The target is an RNA polymerase sigma-70 factor from Chitinophaga, possibly just one domain of it. The site is a mostly helical surface with a short loop, mixing charged and hydrophobic side chains.

Target sequence: MSSNFLNNENALIQQIASGDEQAFGVFFSYYYPQLFSLVRRFSLNDEDVREALQETFLQVWLQRDMLVEIRQMRGWLLRIATRQCRAVLRKNLLILRSENKVYEDVFYEGESITMTEPTTVAEITKLVRDAVQQMPDQRRRIYQLSREEGLKPSEIATHLSLSVSTVKNTLVTALKQIREHLAKAGYPLPWLLVYLMFFSRI

The binder is an antibody Fv, numbered sequentially along each chain, and it starts as: VH: EVQLVESGGGLVKPGGSLRLSCAASGFTFSSYKMNWVRQAPGKGLEWVSYINQDGSTIYYADTVKGRFTISRDNAKNSLYLQMNSLRAEDTAVYYCARGFFSMDVWGQGTTVTVSS VL: DIVMTQSPDSLAVSLGERATINCKSSQSLLYEEFGVNFLTWFQQKPGQPPKLLIYWSYFQDSGVPDRFSGSGSGTDFTLTISSLQAEDVAVYYCQNVLQPPYTFGQGTKLEIK

The predicted pose of the binder on its target:
């Protein structure tokens, strides 16, 4: 039937623990659609789900040296995703614990619903803002149109009277600048995570 | 096929020294955090020491700090415990265990007896 | 240091009955970043090394029978054997893995009544 990811999962996880970005991409491609399907059941919109899952996979990467010990990877990922989903929905929280089948797939009892932001994520967010502030004016503007206003490269090109090629190259350069700034500060994130967290909201 | 095999235990007088070895096989040793755990005759488990993958983070139980030194050689797939200034209360079976929060593979243990 | 206290020190349970072992930590074992408790359960039979049963208070190691389950959070944790089998006669330990020293509980001896 479908391939059994478990036959190769230990080797993949060991590669991720060593900082292998391509291995992380394979892991992401396998788990992300599964988590998205489950988590969207108790979220009001797909943007909140994407945000929660971006934070989930950031935690996977930051704690990658612990991954080799995890036996029930799907259950662990779902627990983190559920916690991140609560953080996203903090004001008008839907009752995630009482009526959602996601809790039946993940053991979660006795936990407080109180949400706290991880200190590491807040620090990474601040570092990204610093990197954006250091960009040349046109690069920063193109980044802001992409990230904050959600414009596609073709729309940005039209808006700024630039070629689509110029806009795409500028976004790649912005991504590289952000990634280098984070790495210099002790957060060497894979290209995929930087892209997902700071560009892919589109 | 995944194995840990301890060696180097024996009889030693108080104040003496021993070096324990733990040989790993069947898995990527360098990917795992490692621990030493001991058990005195008829007693419970006592955590002794922890070392992370590259040896940059090491912890000891207070009862062994300053006397025991954990180390690893990833090229040789081996974990070590250098035990100095041994005392009677160090008499135990010493286990190596792979992992940290899910220590899933243990050796059979090596016996250290500290007696005059 | 986090002190781990198990109760009872020993218990006897009839075959097929439920066995419950409690573990209390002197401090919360919640690891906020993952939202899980860093508590591990082990089984040890005479003359053998410990065997991993449950990690993060809840997750079974591979090959552990479904009758073993972990629950609880914060400072109060429970290992449950839903239907005791003869091979479950052992000493059971909980362990703090949140912060060093990574202390064990004193152990609970489980026997057949």
């Amino acid at each position: 039937m479908s391939s059994n990811f478990l036959n190769n999962e230990n080797a993949l996880i060991q590669q991720i623990a060593s900082g292998d970005e391509q291995a992380f991409g394979v892991f992401f491609s396998y788990y992300y659609p599964q988590l998205f399907s489950l988590v969207r059941r108790f979220s009001l919109n797909d943007e909140d789900v994407r945000e929660a899952l971006q934070e989930t996979f950031l935690q996977v990467w930051l704690q990658r040296d612990m991954l080799v010990e995890i036996r029930q990877m799907r259950g662990w990922l779902l627990r983190i995703a559920t916690r991140q989903c609560r953080a996203v929905l903090r004001k008008n929280l839907l009752i995630l614990r009482s009526e959602n089948k996601v809790y039946e797939d993940v053991f979660y009892e006795g936990e407080s619903i109180t949400m706290t932001e991880p200190t590491t994520v807040a620090e990474i967010t601040k570092l990204v803002r610093d990197a954006v502030q250091q960009m040349p004016d046109q690069r920063r503007r193109i980044y802001q149109l992409s990230r904050e206003e959600g414009l596609k490269p073709s729309e940005i090109a039209t808006h700024l009277s630039l070629s689509v090629s110029t806009v795409k190259n500028t976004l790649v350069t912005a991504l590289k600048q952000i990634r280098e700034h984070l790495a210099k500060a002790g957060y060497p994130l894979p290209w995929l995570l930087v892209y997902l967290m700071f560009f892919s909201r589109i | 096929e995944v194995q840990l095999v301890e060696s180097g235990g024996g009889l030693v007088k108080p104040g003496g020294s021993l070096r324990l070895s733990c040989a790993a096989s069947g898995f990527t040793f360098s990917s795992y955090k490692m621990n030493w755990v001991r058990q005195a005759p008829g007693k419970g488990l006592e955590w002794v020491s922890y070392i992370n993958q590259d040896g940059s983070t090491i912890y000891y139980a207070d009862t062994v700090k300053g006397r025991f030194t954990i180390s690893r050689d990833n090229a040789k797939n081996s974990l070590y415990l250098q035990m100095n200034s041994l005392r009677a209360e160090d008499t135990a079976v010493y286990y190596c265990a792979r992992g940290f929060f899910s220590m899933d593979v243990w050796g059979q243990g090596t016996t250290v007896t500290v007696s005059s | 240091d986090i002190v781990m206290t198990q109760s009872p020190d020993s218990l006897a349970v009839s075959l097929g009955e439920r066995a419950t072992i409690n573990c209390k930590s002197s401090q919360s074992l919640l690891y906020e970043e993952f939202g899980v408790n860093f508590l591990t359960w082990f089984q040890q039979k005479p003359g053998q090394p410990p065997k991993l049963l449950i990690y993060w208070s809840y997750f079974q190691d591979s090959g552990v029978p479904d009758r073993f389950s972990g629950s609880g959070s914060g400072t109060d944790f429970t290992l449950t054997i839903s239907s005791l089998q003869a091979e479950d006669v052992a000493v059971y330990y909980c362990q703090n893995v949140l912060q060093p020293p990574y202390t064990f509980g004193q152990g609970t001896k489980l026997e057949i009544k």

Every structure and binding change here comes from a model's assessment of predicted interfaces, with nothing measured. Each step makes swaps in the best design so far, called the reference.

The first step, heavy-chain S31->R with light-chain Y55->W, is expected to reduce affinity sharply. S31 only grazes target Q14 and V68, whereas Y55 lies against target R71 and hydrogen-bonds to that loop's backbone. The variant cannot be placed reliably, so blaming the lost tyrosine hydroxyl is only an inference.

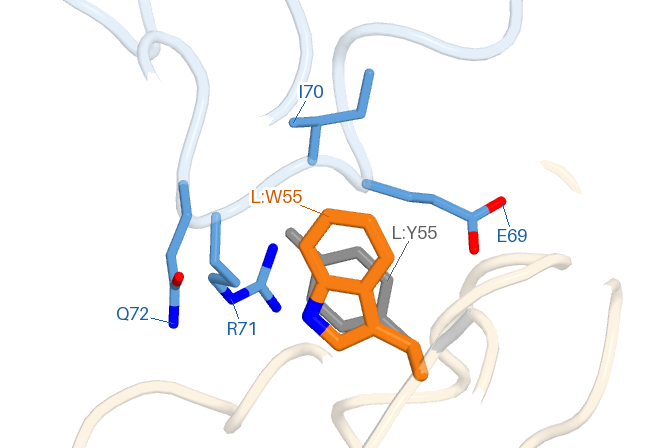
Light-chain Y55->W beside target R71 and Q72, with the old side chain gray, the new one orange and target residues blue. Throughout, dashed lines are the polar contacts of just the one model drawn; a bond that most other predictions lack is treated as absent in the text.

Light-chain G35->W/V36->E gives stronger predicted binding and becomes the reference. G35 offers only a backbone hydrogen bond to target R79; W35 makes one to R83 instead and rests on R83 and Q84. Where V36 merely touches target R79, E36 forms salt bridges with R79 and R83 and contacts W76. A carboxylate suits those paired arginines, though either swap could carry the gain.

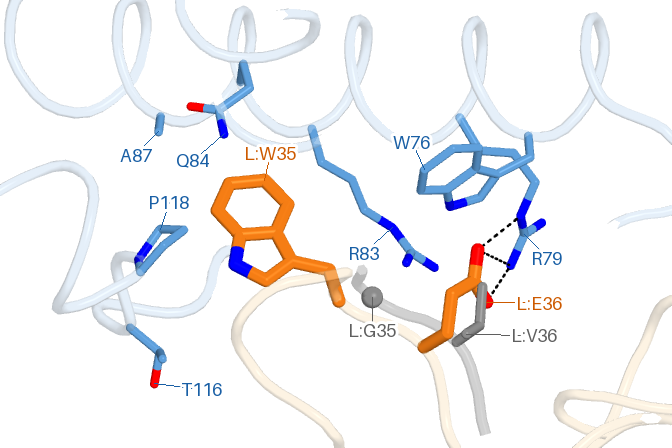
Light-chain G35->W/V36->E with target W76, R79, R83 and Q84.

Light-chain Y55->D/F59->Y is far inferior by the score. In the reference, Y55 holds target R71 and Q72, and F59 lies across Q72, W76 and R79. No dependable pose emerges. Aspartate might complement the arginine's charge, but it is probably too short to replace the tyrosine's contacts.

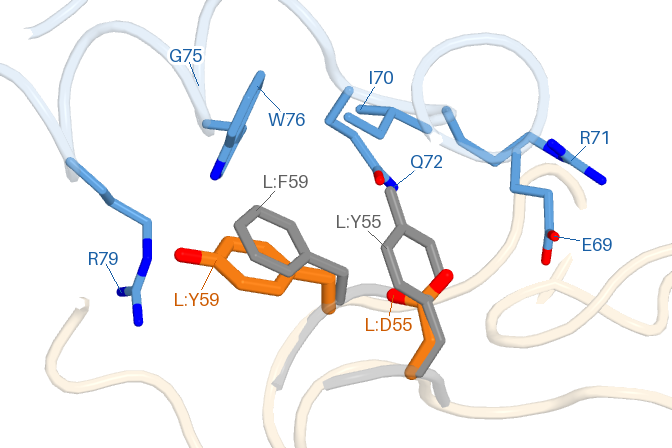
Light-chain Y55->D/F59->Y near target R71, Q72, W76 and R79.

With heavy-chain F101->S and light-chain F34->L, predicted binding is weaker. S101 keeps the backbone hydrogen bond to target E69 and adds a side-chain one, but gives up the ring's packing against M66, E69 and I70. L34 retains target Q63 and W76 and gains a backbone bond to R83, yet also leaves M66. Uncovering that methionine plausibly costs more than the new bonds repay.

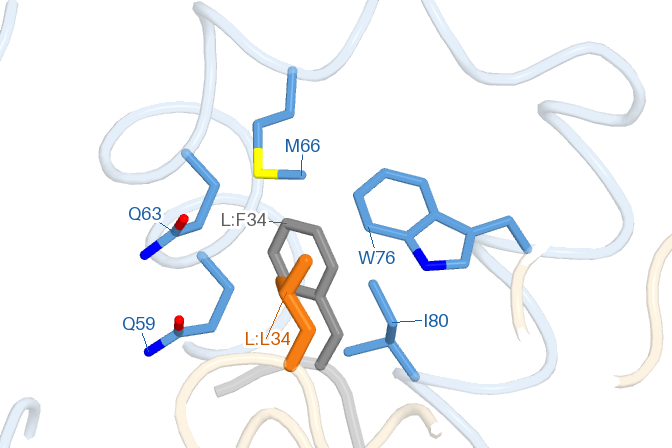
Light-chain F34->L among target Q63, M66 and W76.

Pairing heavy-chain S102->I with light-chain Y55->R is expected to reduce affinity greatly. S102 grips target E69 through both backbone and hydroxyl. Without a trustworthy pose, chemistry is the only guide: isoleucine lacks that hydroxyl, and R55 would bring positive charge close to target R71.

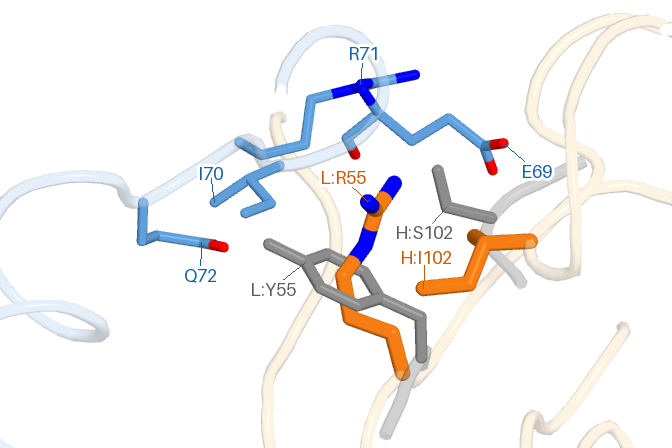
Heavy-chain S102->I and light-chain Y55->R along target E69 to Q72.

Heavy-chain S102->Q with light-chain W56->F is much inferior by the score, and its placement is uncertain. Glutamine can still hydrogen-bond but may not fit where serine meets target E69. The smaller phenylalanine may also cover target I70 and W76 less well than W56 does.

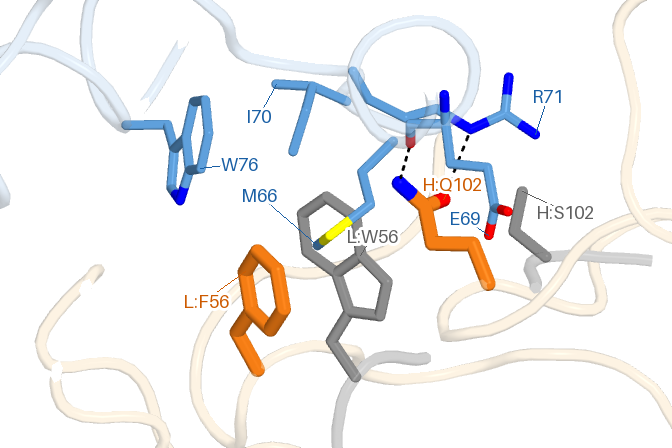
Heavy-chain S102->Q and light-chain W56->F with target E69, I70 and W76.

Predicted binding is far weaker for light-chain W35->G/D61->K. Glycine removes the side chain resting on target R83 and Q84, while lysine reverses a charge that pairs with target R71. Either could hurt, and there is no reliable structure to inspect.

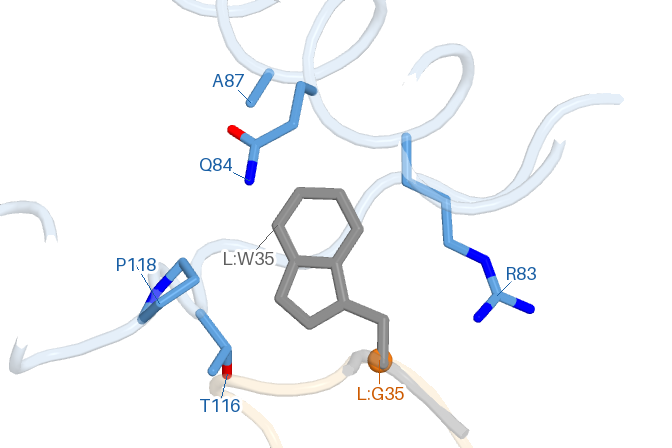
Light-chain W35->G beside target R83 and Q84.

Light-chain E36->I/Y55->H is expected to reduce affinity steeply. The model settles on no convincing arrangement, but isoleucine cannot form salt bridges with target R79 and R83, and histidine probably lacks tyrosine's reach to the R71 backbone.

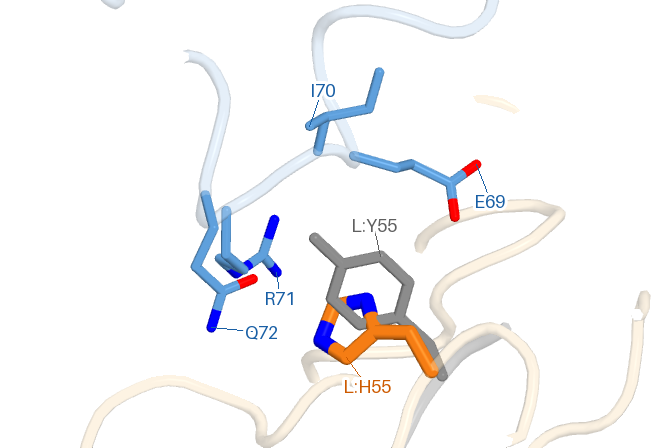
Light-chain Y55->H next to target R71 and Q72.

For heavy-chain F101->K with light-chain E36->L, predicted binding is much weaker, and the new contacts are unresolved. The likely trouble is a double mismatch: a charge replaces the ring against target M66 and I70, while a hydrocarbon replaces the acid facing two target arginines.

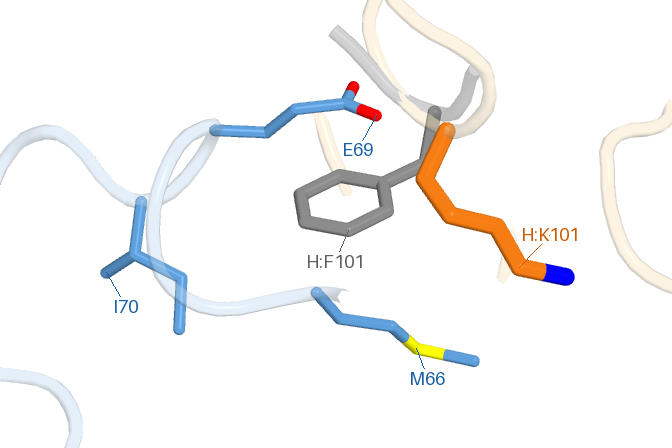
Heavy-chain F101->K with target M66, E69 and I70.

Heavy-chain M103->Y with light-chain W35->Q is superior by the score, and both swaps carry forward. Q35 keeps the backbone bond and packing with target R83 while dropping Q84, so the indole seems dispensable. Heavy-chain 103 only brushes target E69 before and after. Nearby, heavy-chain F100 gains contact with target M66 as F101 loses target I70. These small shifts do not clearly explain the gain.

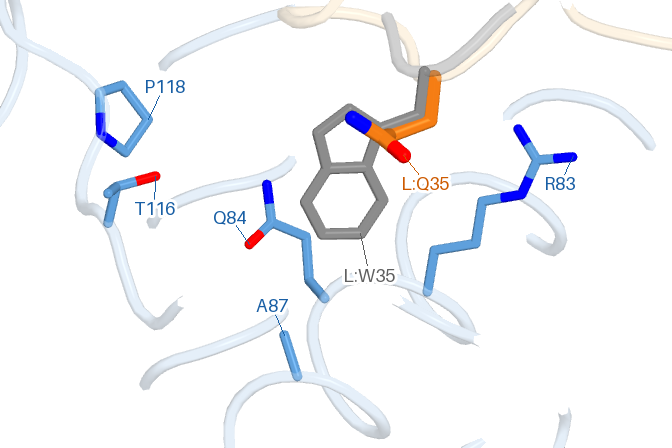
Light-chain W35->Q near target R83 and Q84.

Heavy-chain S31->F/Y32->F leaves predicted binding essentially unchanged, so the reference stands. F32 touches target V68 and E69 just as the tyrosine does. F31 sits more fully against target Q14 than serine, but heavy-chain T28 loses its hydrogen bond to that residue, perhaps an even trade.

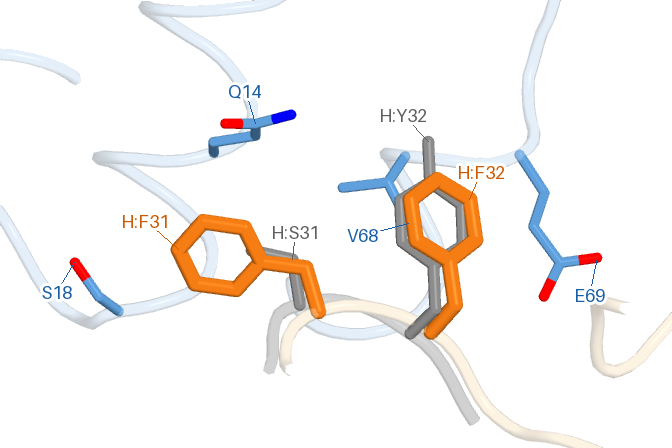
Heavy-chain S31->F/Y32->F with target Q14, V68 and E69.

Light-chain F34->L/Q35->K is expected to enhance affinity and becomes the reference. L34 gives up target M66 and I80, keeps Q63 and W76, and adds a backbone hydrogen bond to R83. Despite its positive charge, K35 contacts target R83 as glutamine does. The same leucine swap appears in the earlier step with heavy-chain F101->S, which casts suspicion on that serine, although the surrounding residues differ.

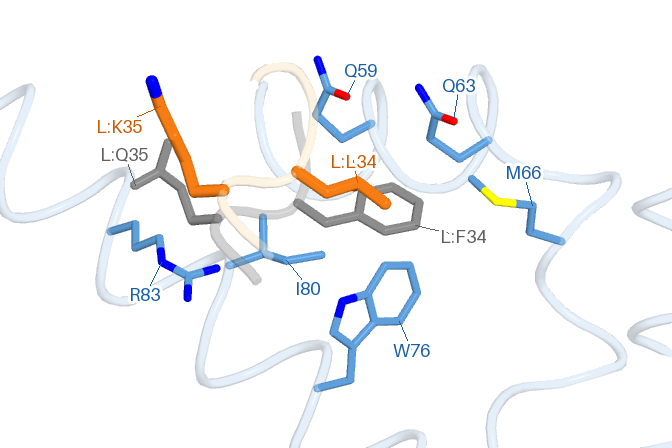
Light-chain F34->L/Q35->K among target Q63, M66, W76 and R83.

Light-chain Y31->W/Y58->H proves far inferior by the score. Y31 lies against target Q63 and hydrogen-bonds to it, whereas W31 touches M66 instead. H58 trades packing against target R79 for a hydrogen bond, and light-chain F59 loses target W76. The new contacts apparently do not repay the old ones.

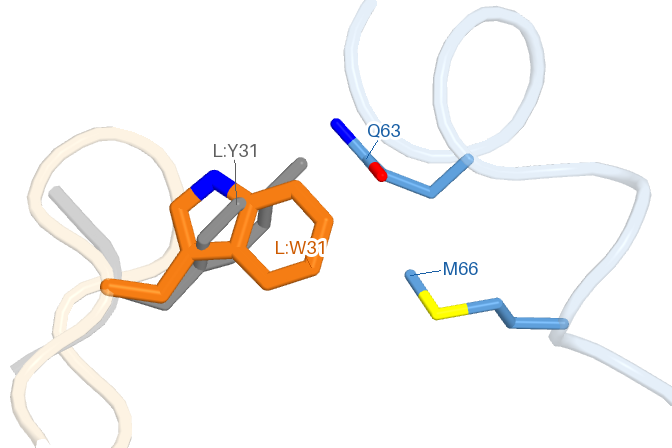
Light-chain Y31->W beside target Q63 and M66.

With heavy-chain S102->H and light-chain L34->N, predicted binding is far weaker. H102 keeps the bonds to target E69 and adds one to R71; N34 gains a bond to target Q63 but leaves W76. Meanwhile, light-chain Y31 loses target Q63, and heavy-chain Y32 loses target E69. Extra hydrogen bonds seem a poor exchange for lost packing and disturbed neighbours.

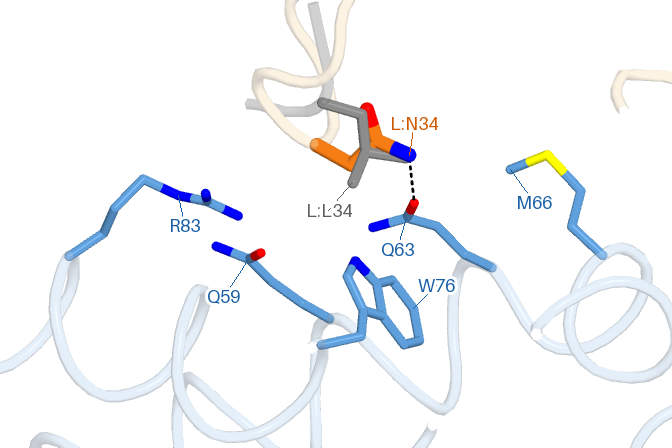
Light-chain L34->N with target Q63, W76 and R83.

The best design overall carries heavy-chain M103->Y and light-chain F34->L/G35->K/V36->E. Its predicted binding is far stronger than the start's, and its interface is modelled with moderate confidence.

Final sequence: VH: EVQLVESGGGLVKPGGSLRLSCAASGFTFSSYKMNWVRQAPGKGLEWVSYINQDGSTIYYADTVKGRFTISRDNAKNSLYLQMNSLRAEDTAVYYCARGFFSYDVWGQGTTVTVSS VL: DIVMTQSPDSLAVSLGERATINCKSSQSLLYEELKENFLTWFQQKPGQPPKLLIYWSYFQDSGVPDRFSGSGSGTDFTLTISSLQAEDVAVYYCQNVLQPPYTFGQGTKLEIK

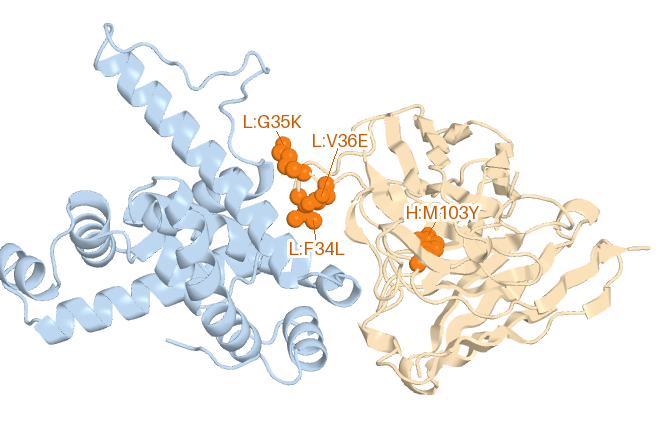
The whole final complex, with the target pale blue, the binder pale orange and side chains that differ from the start as orange spheres.

The predictions favor a binder that holds the target's E69 to Q72 stretch with both chains. On the heavy chain, that means a small hydroxyl at 102 for target E69, an aromatic ring at 101 against M66, and an acid at 104 for R71. On the light chain, it means tyrosine at 55 and an acid at 61 for target R71, with the aromatics at 56 and 59 covering target W76.

Along the target's helices, the favored light-chain residues are glutamate at 36 for R79 and R83, a hydrophobic side chain at 34 against W76, and tyrosine at 31 for Q63. Light-chain 35 is more permissive, since tryptophan, glutamine and lysine all keep the backbone bond to target R83. Because the swaps come in pairs, these assignments remain inferences. Still, the predictions argue against replacing light-chain Y55, enlarging heavy-chain S102, removing acids that face target arginines, or trading hydrophobic packing for extra hydrogen bonds.